Researcher: What surface does this minibinder cover?

Modeller: A mostly helical face of a YafQ family toxin from a Pseudomonadota type II toxin-antitoxin system, where hydrophobic side chains lie among charged ones. Every structure and binding outcome here is computed, not measured.

Researcher: The target sequence is: MRTIKRSSQFKTDYKRELKGSHAKTLDADLRAAITLLASDSQLPEHYREHALTRNWGAAGDIHIHPDLVLIYAKPVDKGKGHKDLQILRLERIGSHSDLKL

The 78-residue starting binder is: MDEKLKYILENNPEFRELAEEHPDAYEDLREIFGKPYDEVFGNPELREFMKQMLVGDDDDPVLNRLFELFFEAYEEYQ

Binder E21, in helix 2, has no steady target contact. Does E21K improve binding?

Modeller: No, predicted binding is about the same. Lysine makes no steady contact either. The start remains the incumbent, the design each mutant is built on until one beats it.

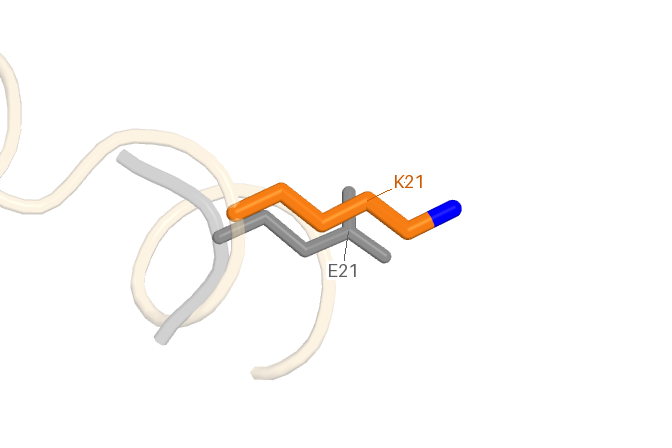
E21K, with the old side chain gray and the new orange; target residues, blue elsewhere, are too distant to draw. Only one of the repeated predictions is pictured each time, with dashes for its possible hydrogen bonds; the discussion ignores those that don't recur across predictions.

Researcher: Binder E31, in helix 3, forms a salt bridge with target K19. Does E31Q with E21K disrupt association?

Modeller: No, predicted association is essentially unaffected. Q31 only grazes K19, suggesting the bridge is dispensable.

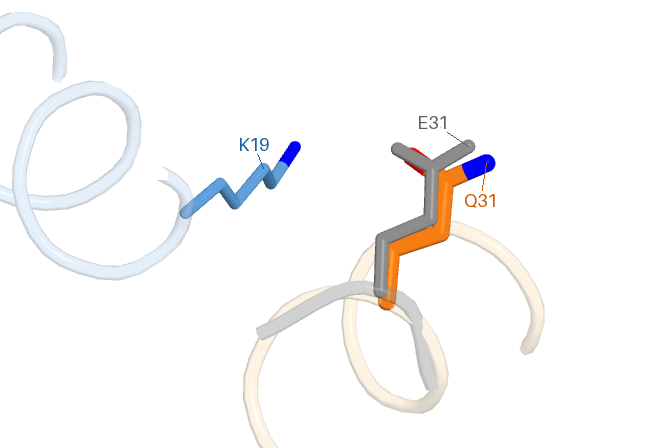
E31Q with target K19.

Researcher: Neither loop residue N12 nor helix 3's P36 steadily contacts the target. How does N12S with P36N compare?

Modeller: It outperforms the incumbent in predicted affinity, so both substitutions carry forward. N36 brushes target A23 and K24 while S12 makes no steady contact, which hardly explains the gain.

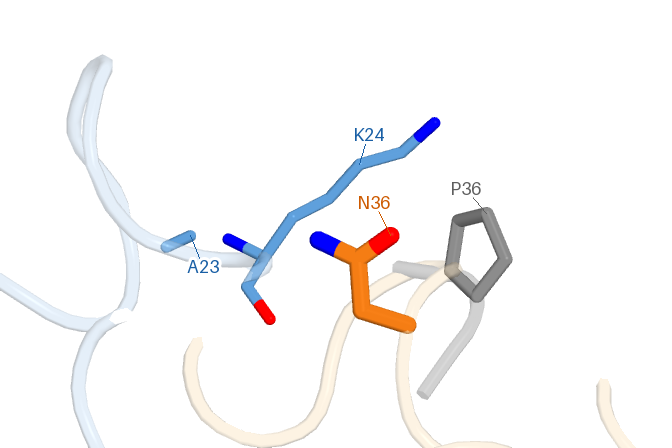
P36N with target A23 and K24.

Researcher: In helix 4, L46 rests against target D27 and A28, while L54 meets Y14 and K15 and makes a backbone hydrogen bond to K11. Is L46F with L54F a gain, loss or neutral?

Modeller: A large predicted loss. The binder shifts, F54 moves to target F10 and Y14, and binder I32 leaves L18 and K19. The rings may be too bulky for the leucine sites.

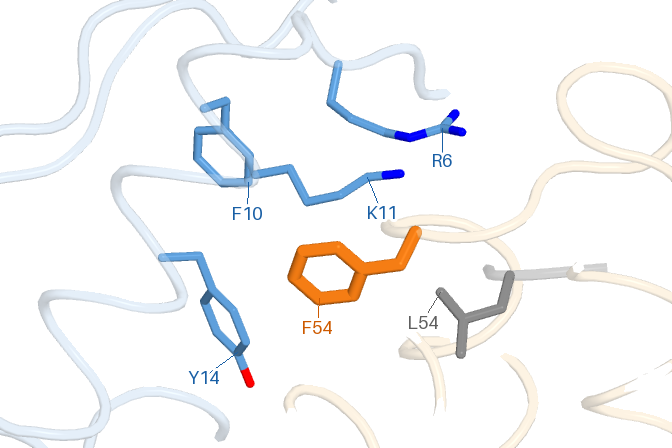
L54F with target R6, F10, K11 and Y14, the old binder overlaid on the new pose.

Researcher: Helix 4's M53 nestles against target F10, Y14 and L90. Is binding up, down or flat with M53L plus E31I, which replaces target K19's partner?

Modeller: Far down, in the prediction. The pose moves, L53 meets target F10 and I34, and I31 skims K15 and L18. Branched leucine may fit worse than flexible methionine, though neither substitution is isolated.

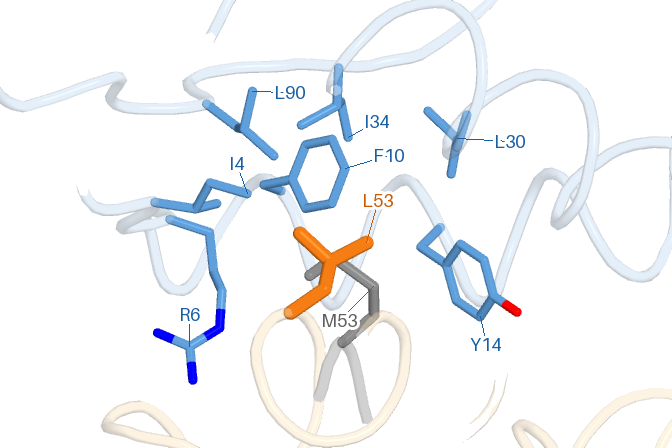
M53L with target residues including F10, Y14, I34 and L90.

Researcher: Does L54A, shortening the side chain against target Y14 and K15, improve binding?

Modeller: No, predicted binding is worse. A54 still touches Y14, but binder G56 and N64 lose their hydrogen bonds to target K11. Alanine probably underfills the site.

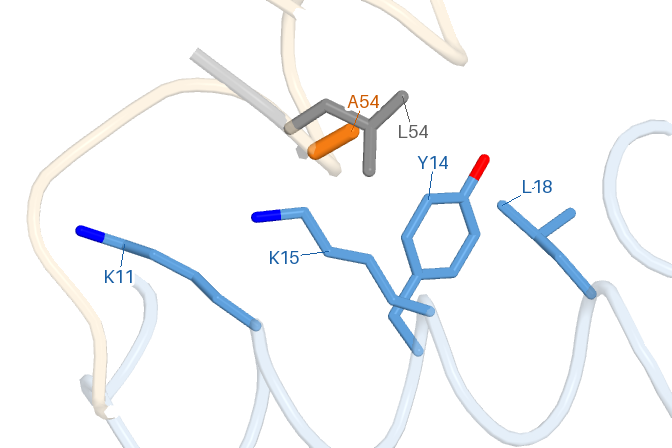
L54A with target K11, Y14, K15 and L18.

Researcher: Loop residue G56 has a backbone hydrogen bond to target K11. Does G56D, with E31Q beside target K19, disrupt association?

Modeller: Yes, severely, in the model. D56 only grazes target R6, and both it and binder N64 lose their bonds to K11. Since E31Q was tolerated earlier, the loop probably needs glycine's small size or flexibility.

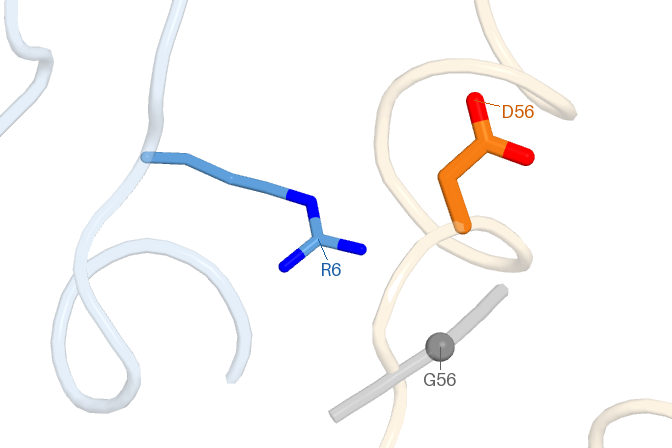
G56D with target R6.

Researcher: How does L46A, beside target D27 and A28, fare together with D58E, at a loop position without steady contact?

Modeller: Its predicted affinity falls short of the incumbent's. A46 scarcely reaches the target, E58 stays uninvolved, and binder E45 loses its salt bridge to target R31. Lost leucine packing is the likelier cause.

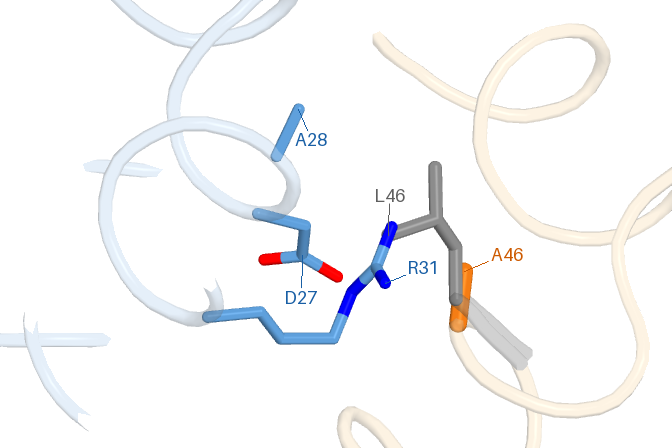
L46A with target D27, A28 and R31.

Researcher: E31Q and L54W alter the residues facing target K19 and the Y14–K15 patch. Gain, loss or neutral?

Modeller: A large computed loss. W54 contacts target Y14, K15 and L18, but binder positions 54, 56 and 64 lose their hydrogen bonds to K11. Tryptophan's bulk may displace the neighbouring loop.

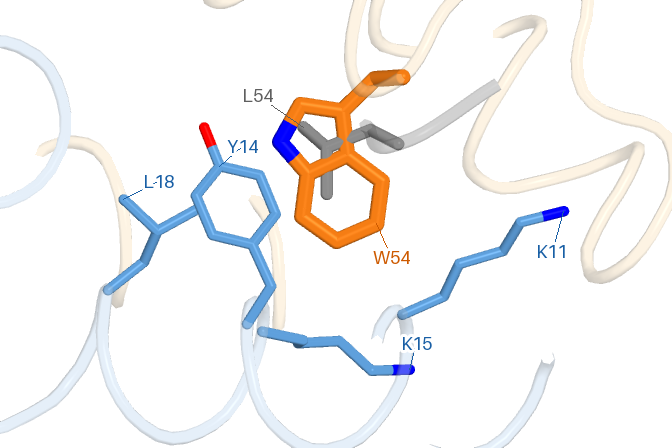
L54W with target K11, Y14, K15 and L18.

Researcher: Loop residue D57 lightly touches target R6 and K11. Up, down or flat for D57Q plus L46N, beside target D27 and A28?

Modeller: Predicted binding goes down. Q57 lies against R6, and N46 touches D27 and hydrogen-bonds to target R31, but binder V55 and G56 lose backbone bonds to the target. The new contacts apparently cannot compensate.

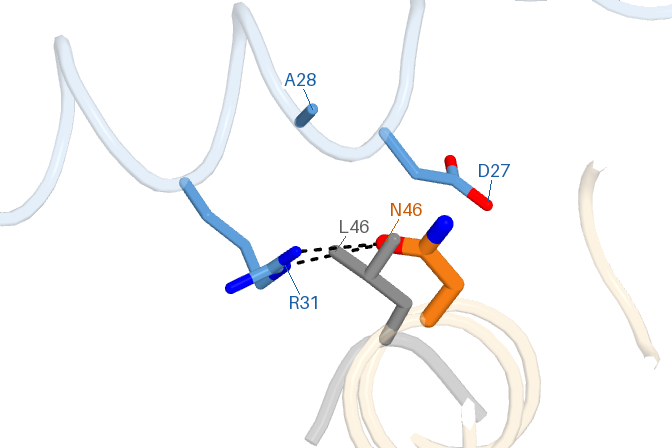
L46N with target D27, A28 and R31.

Researcher: Helix 4's E45 pairs with target R31, next to L46 on D27 and A28. Does E45L with L46E bind better?

Modeller: No, it is predicted to bind worse. E46 takes over the salt bridge, while L45 has no steady contact. A relocated charge seems a poor replacement for leucine's packing.

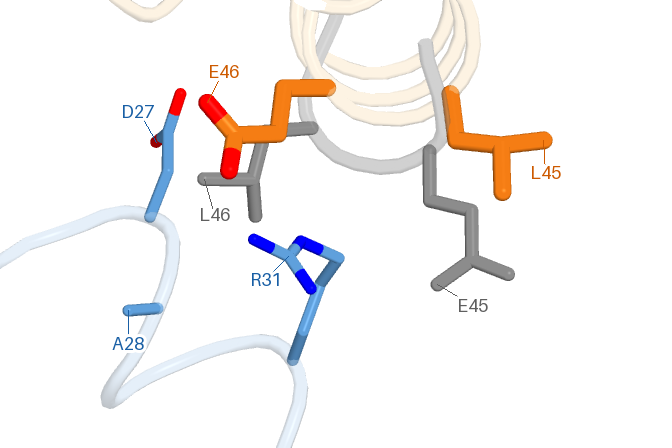
L46E and E45L with target D27, A28 and R31.

Researcher: Helix 5's N64 hydrogen-bonds to target K11. Does N64D disrupt association?

Modeller: Yes, modelled association weakens. Despite its complementary charge, D64 finds no steady partner. Binder V55 and G56 also lose their backbone bonds to the target, which may account for the decline.

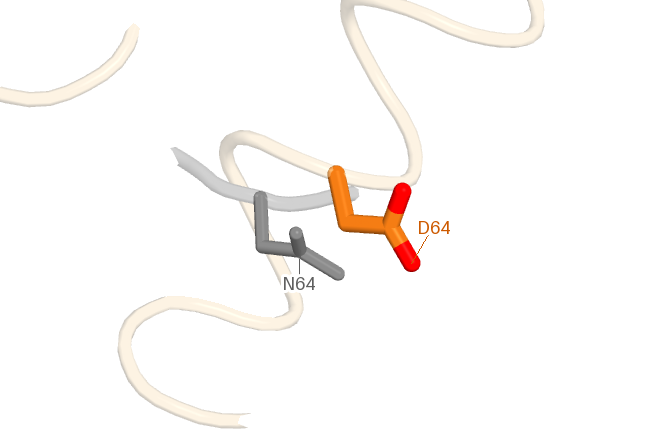
N64D, the old binder overlaid on the new pose, with no target residue near enough to draw.

Researcher: How does L46Y with M53W compare, changing the residues on target D27 and A28, and on F10, Y14 and L90?

Modeller: It falls far short in predicted affinity. No reliable pose emerges, so crowding by the rings is only a guess.

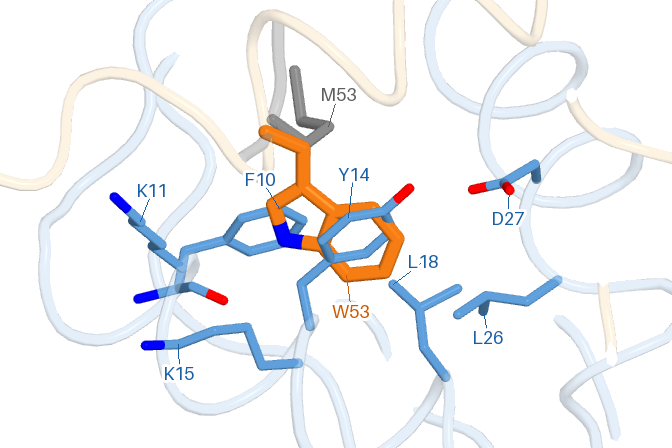
M53W overlaid on the earlier pose, with target residues including F10, Y14 and L18.

Researcher: Helix 4's M50 touches target L18. Is M50Q with N64D, again replacing target K11's partner, a gain, loss or neutral?

Modeller: A predicted gain, and both substitutions join the incumbent. Q50 hydrogen-bonds to target D27, and D64 now forms a salt bridge with K11. Because N64D alone hurt, glutamine may seat the binder so that this bridge can form, though M50Q alone is untested.

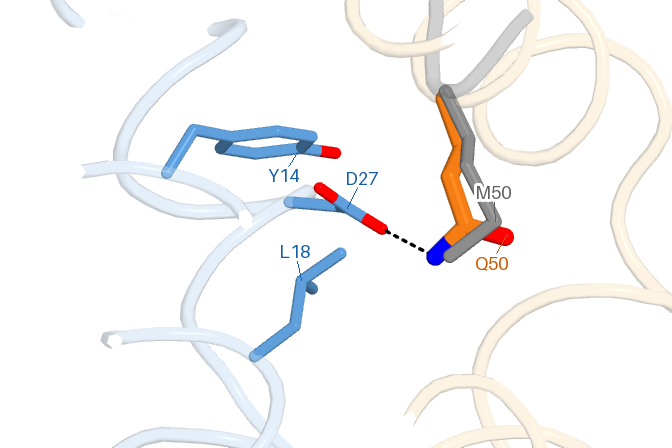
M50Q with target Y14, L18 and D27.

Researcher: Helix 1's K4 has no steady target contact. Up, down or flat for K4F?

Modeller: Up, by prediction, and K4F is kept. F4 has no steady contact either, so the interface offers no explanation.

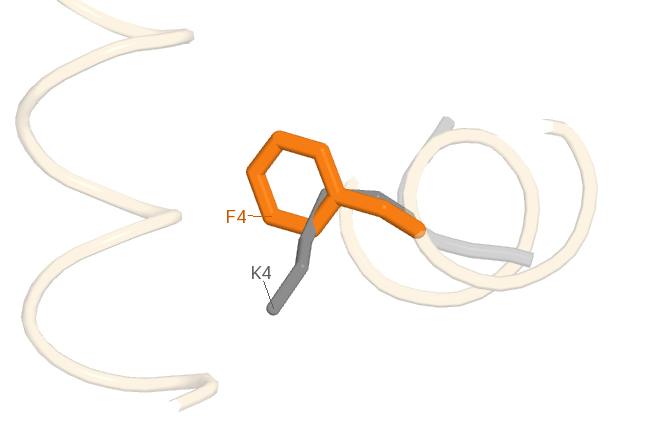
K4F, with no target residue near enough to draw.

Researcher: L46 now lies against target D27, A28 and R31. Does L46F alone improve binding?

Modeller: No, predicted binding is worse. F46 keeps A28 and R31 but loses D27, as does binder V40. The ring probably fits this spot less well than leucine.

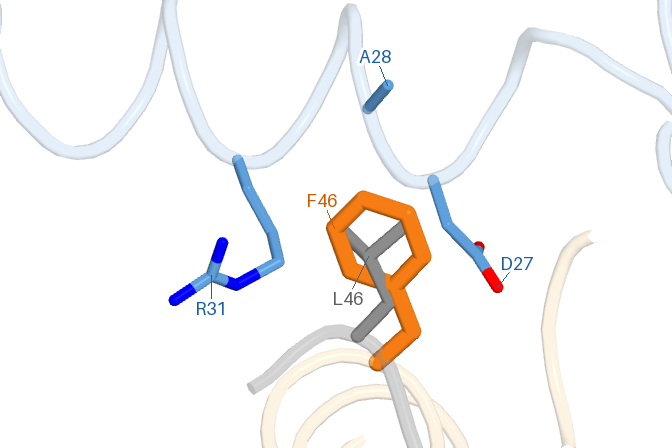
L46F with target D27, A28 and R31.

Researcher: Helix 3's I32 covers target K15, L18 and K19, and loop residue D59 pairs with target K11. Does I32T with D59E disrupt association?

Modeller: No, predicted association holds about level. T32 makes only glancing contact and E59 hydrogen-bonds to target S8. New salt bridges, from binder D28 and E31 to target K15 and K19 respectively, may compensate.

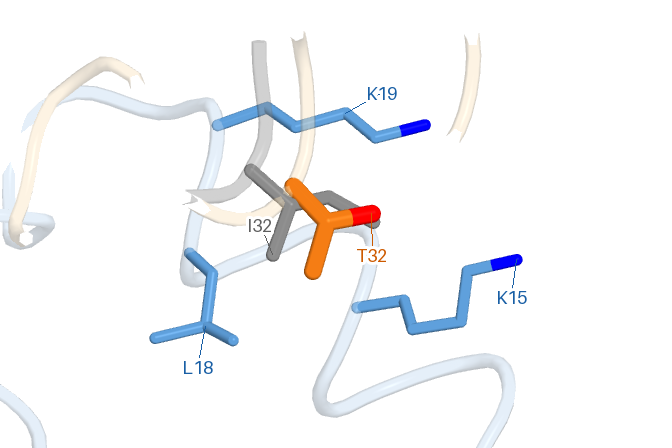
I32T with target K15, L18 and K19.

Researcher: In the incumbent, E31 leans on target K19 and E45 bridges to target R31. How does E31K with E45N compare?

Modeller: It closely matches the incumbent's predicted affinity. Both new side chains still touch the same partners, suggesting neither negative charge is essential.

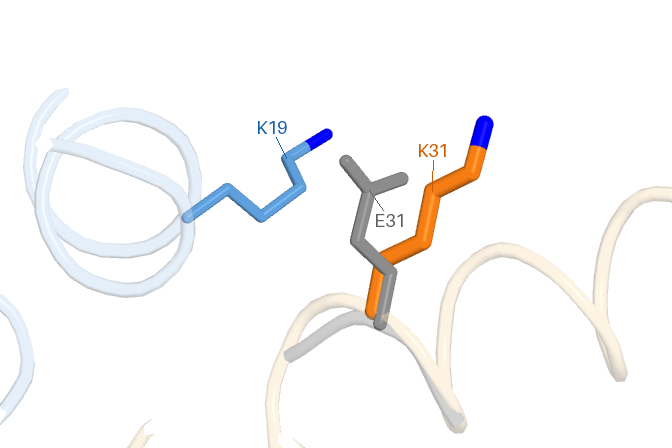
E31K with target K19.

Researcher: Helix 3's E39 touches target K24. Is E39I with E31Q, beside target K19, a gain, loss or neutral?

Modeller: Neutral, as computed. Both contacts persist, so they probably depend little on charge.

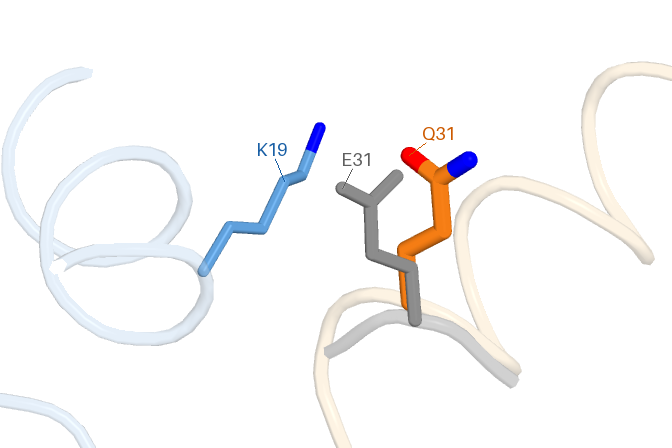
E31Q with target K19.

Researcher: Which design is best overall?

Modeller: The one carrying K4F, N12S, P36N, M50Q and N64D. It is predicted to bind far better than the start, with a confidently modelled interface.

Its sequence is: MDEFLKYILENSPEFRELAEEHPDAYEDLREIFGKNYDEVFGNPELREFQKQMLVGDDDDPVLDRLFELFFEAYEEYQ

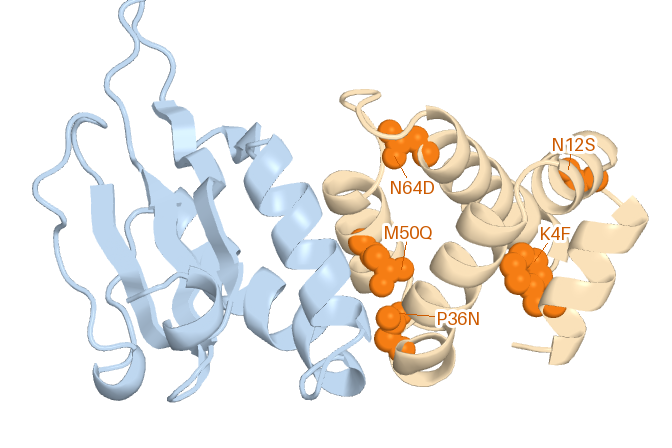
The final complex, with the target pale blue, the binder pale orange and the substituted side chains as orange spheres.

Researcher: What does this target want from a binder?

Modeller: The predictions favor medium-sized hydrophobic side chains on helix 4: L46 against target D27, A28 and R31, M53 against F10, Y14 and L90, and L54 against Y14, K15 and L18. The case for M53 is less direct, since it never changes alone. Binder F49 also lies in this interface but is untested.

Around that core, they favor glycine at 56, whose backbone bonds to target K11, and Q50 together with D64, reaching target D27 and K11. Charges at binder positions 31, 39 and 45 look negotiable. They argue against aromatic rings at 46, 53 or 54, alanine at 46 or 54, polar residues at 46, and D64 without Q50.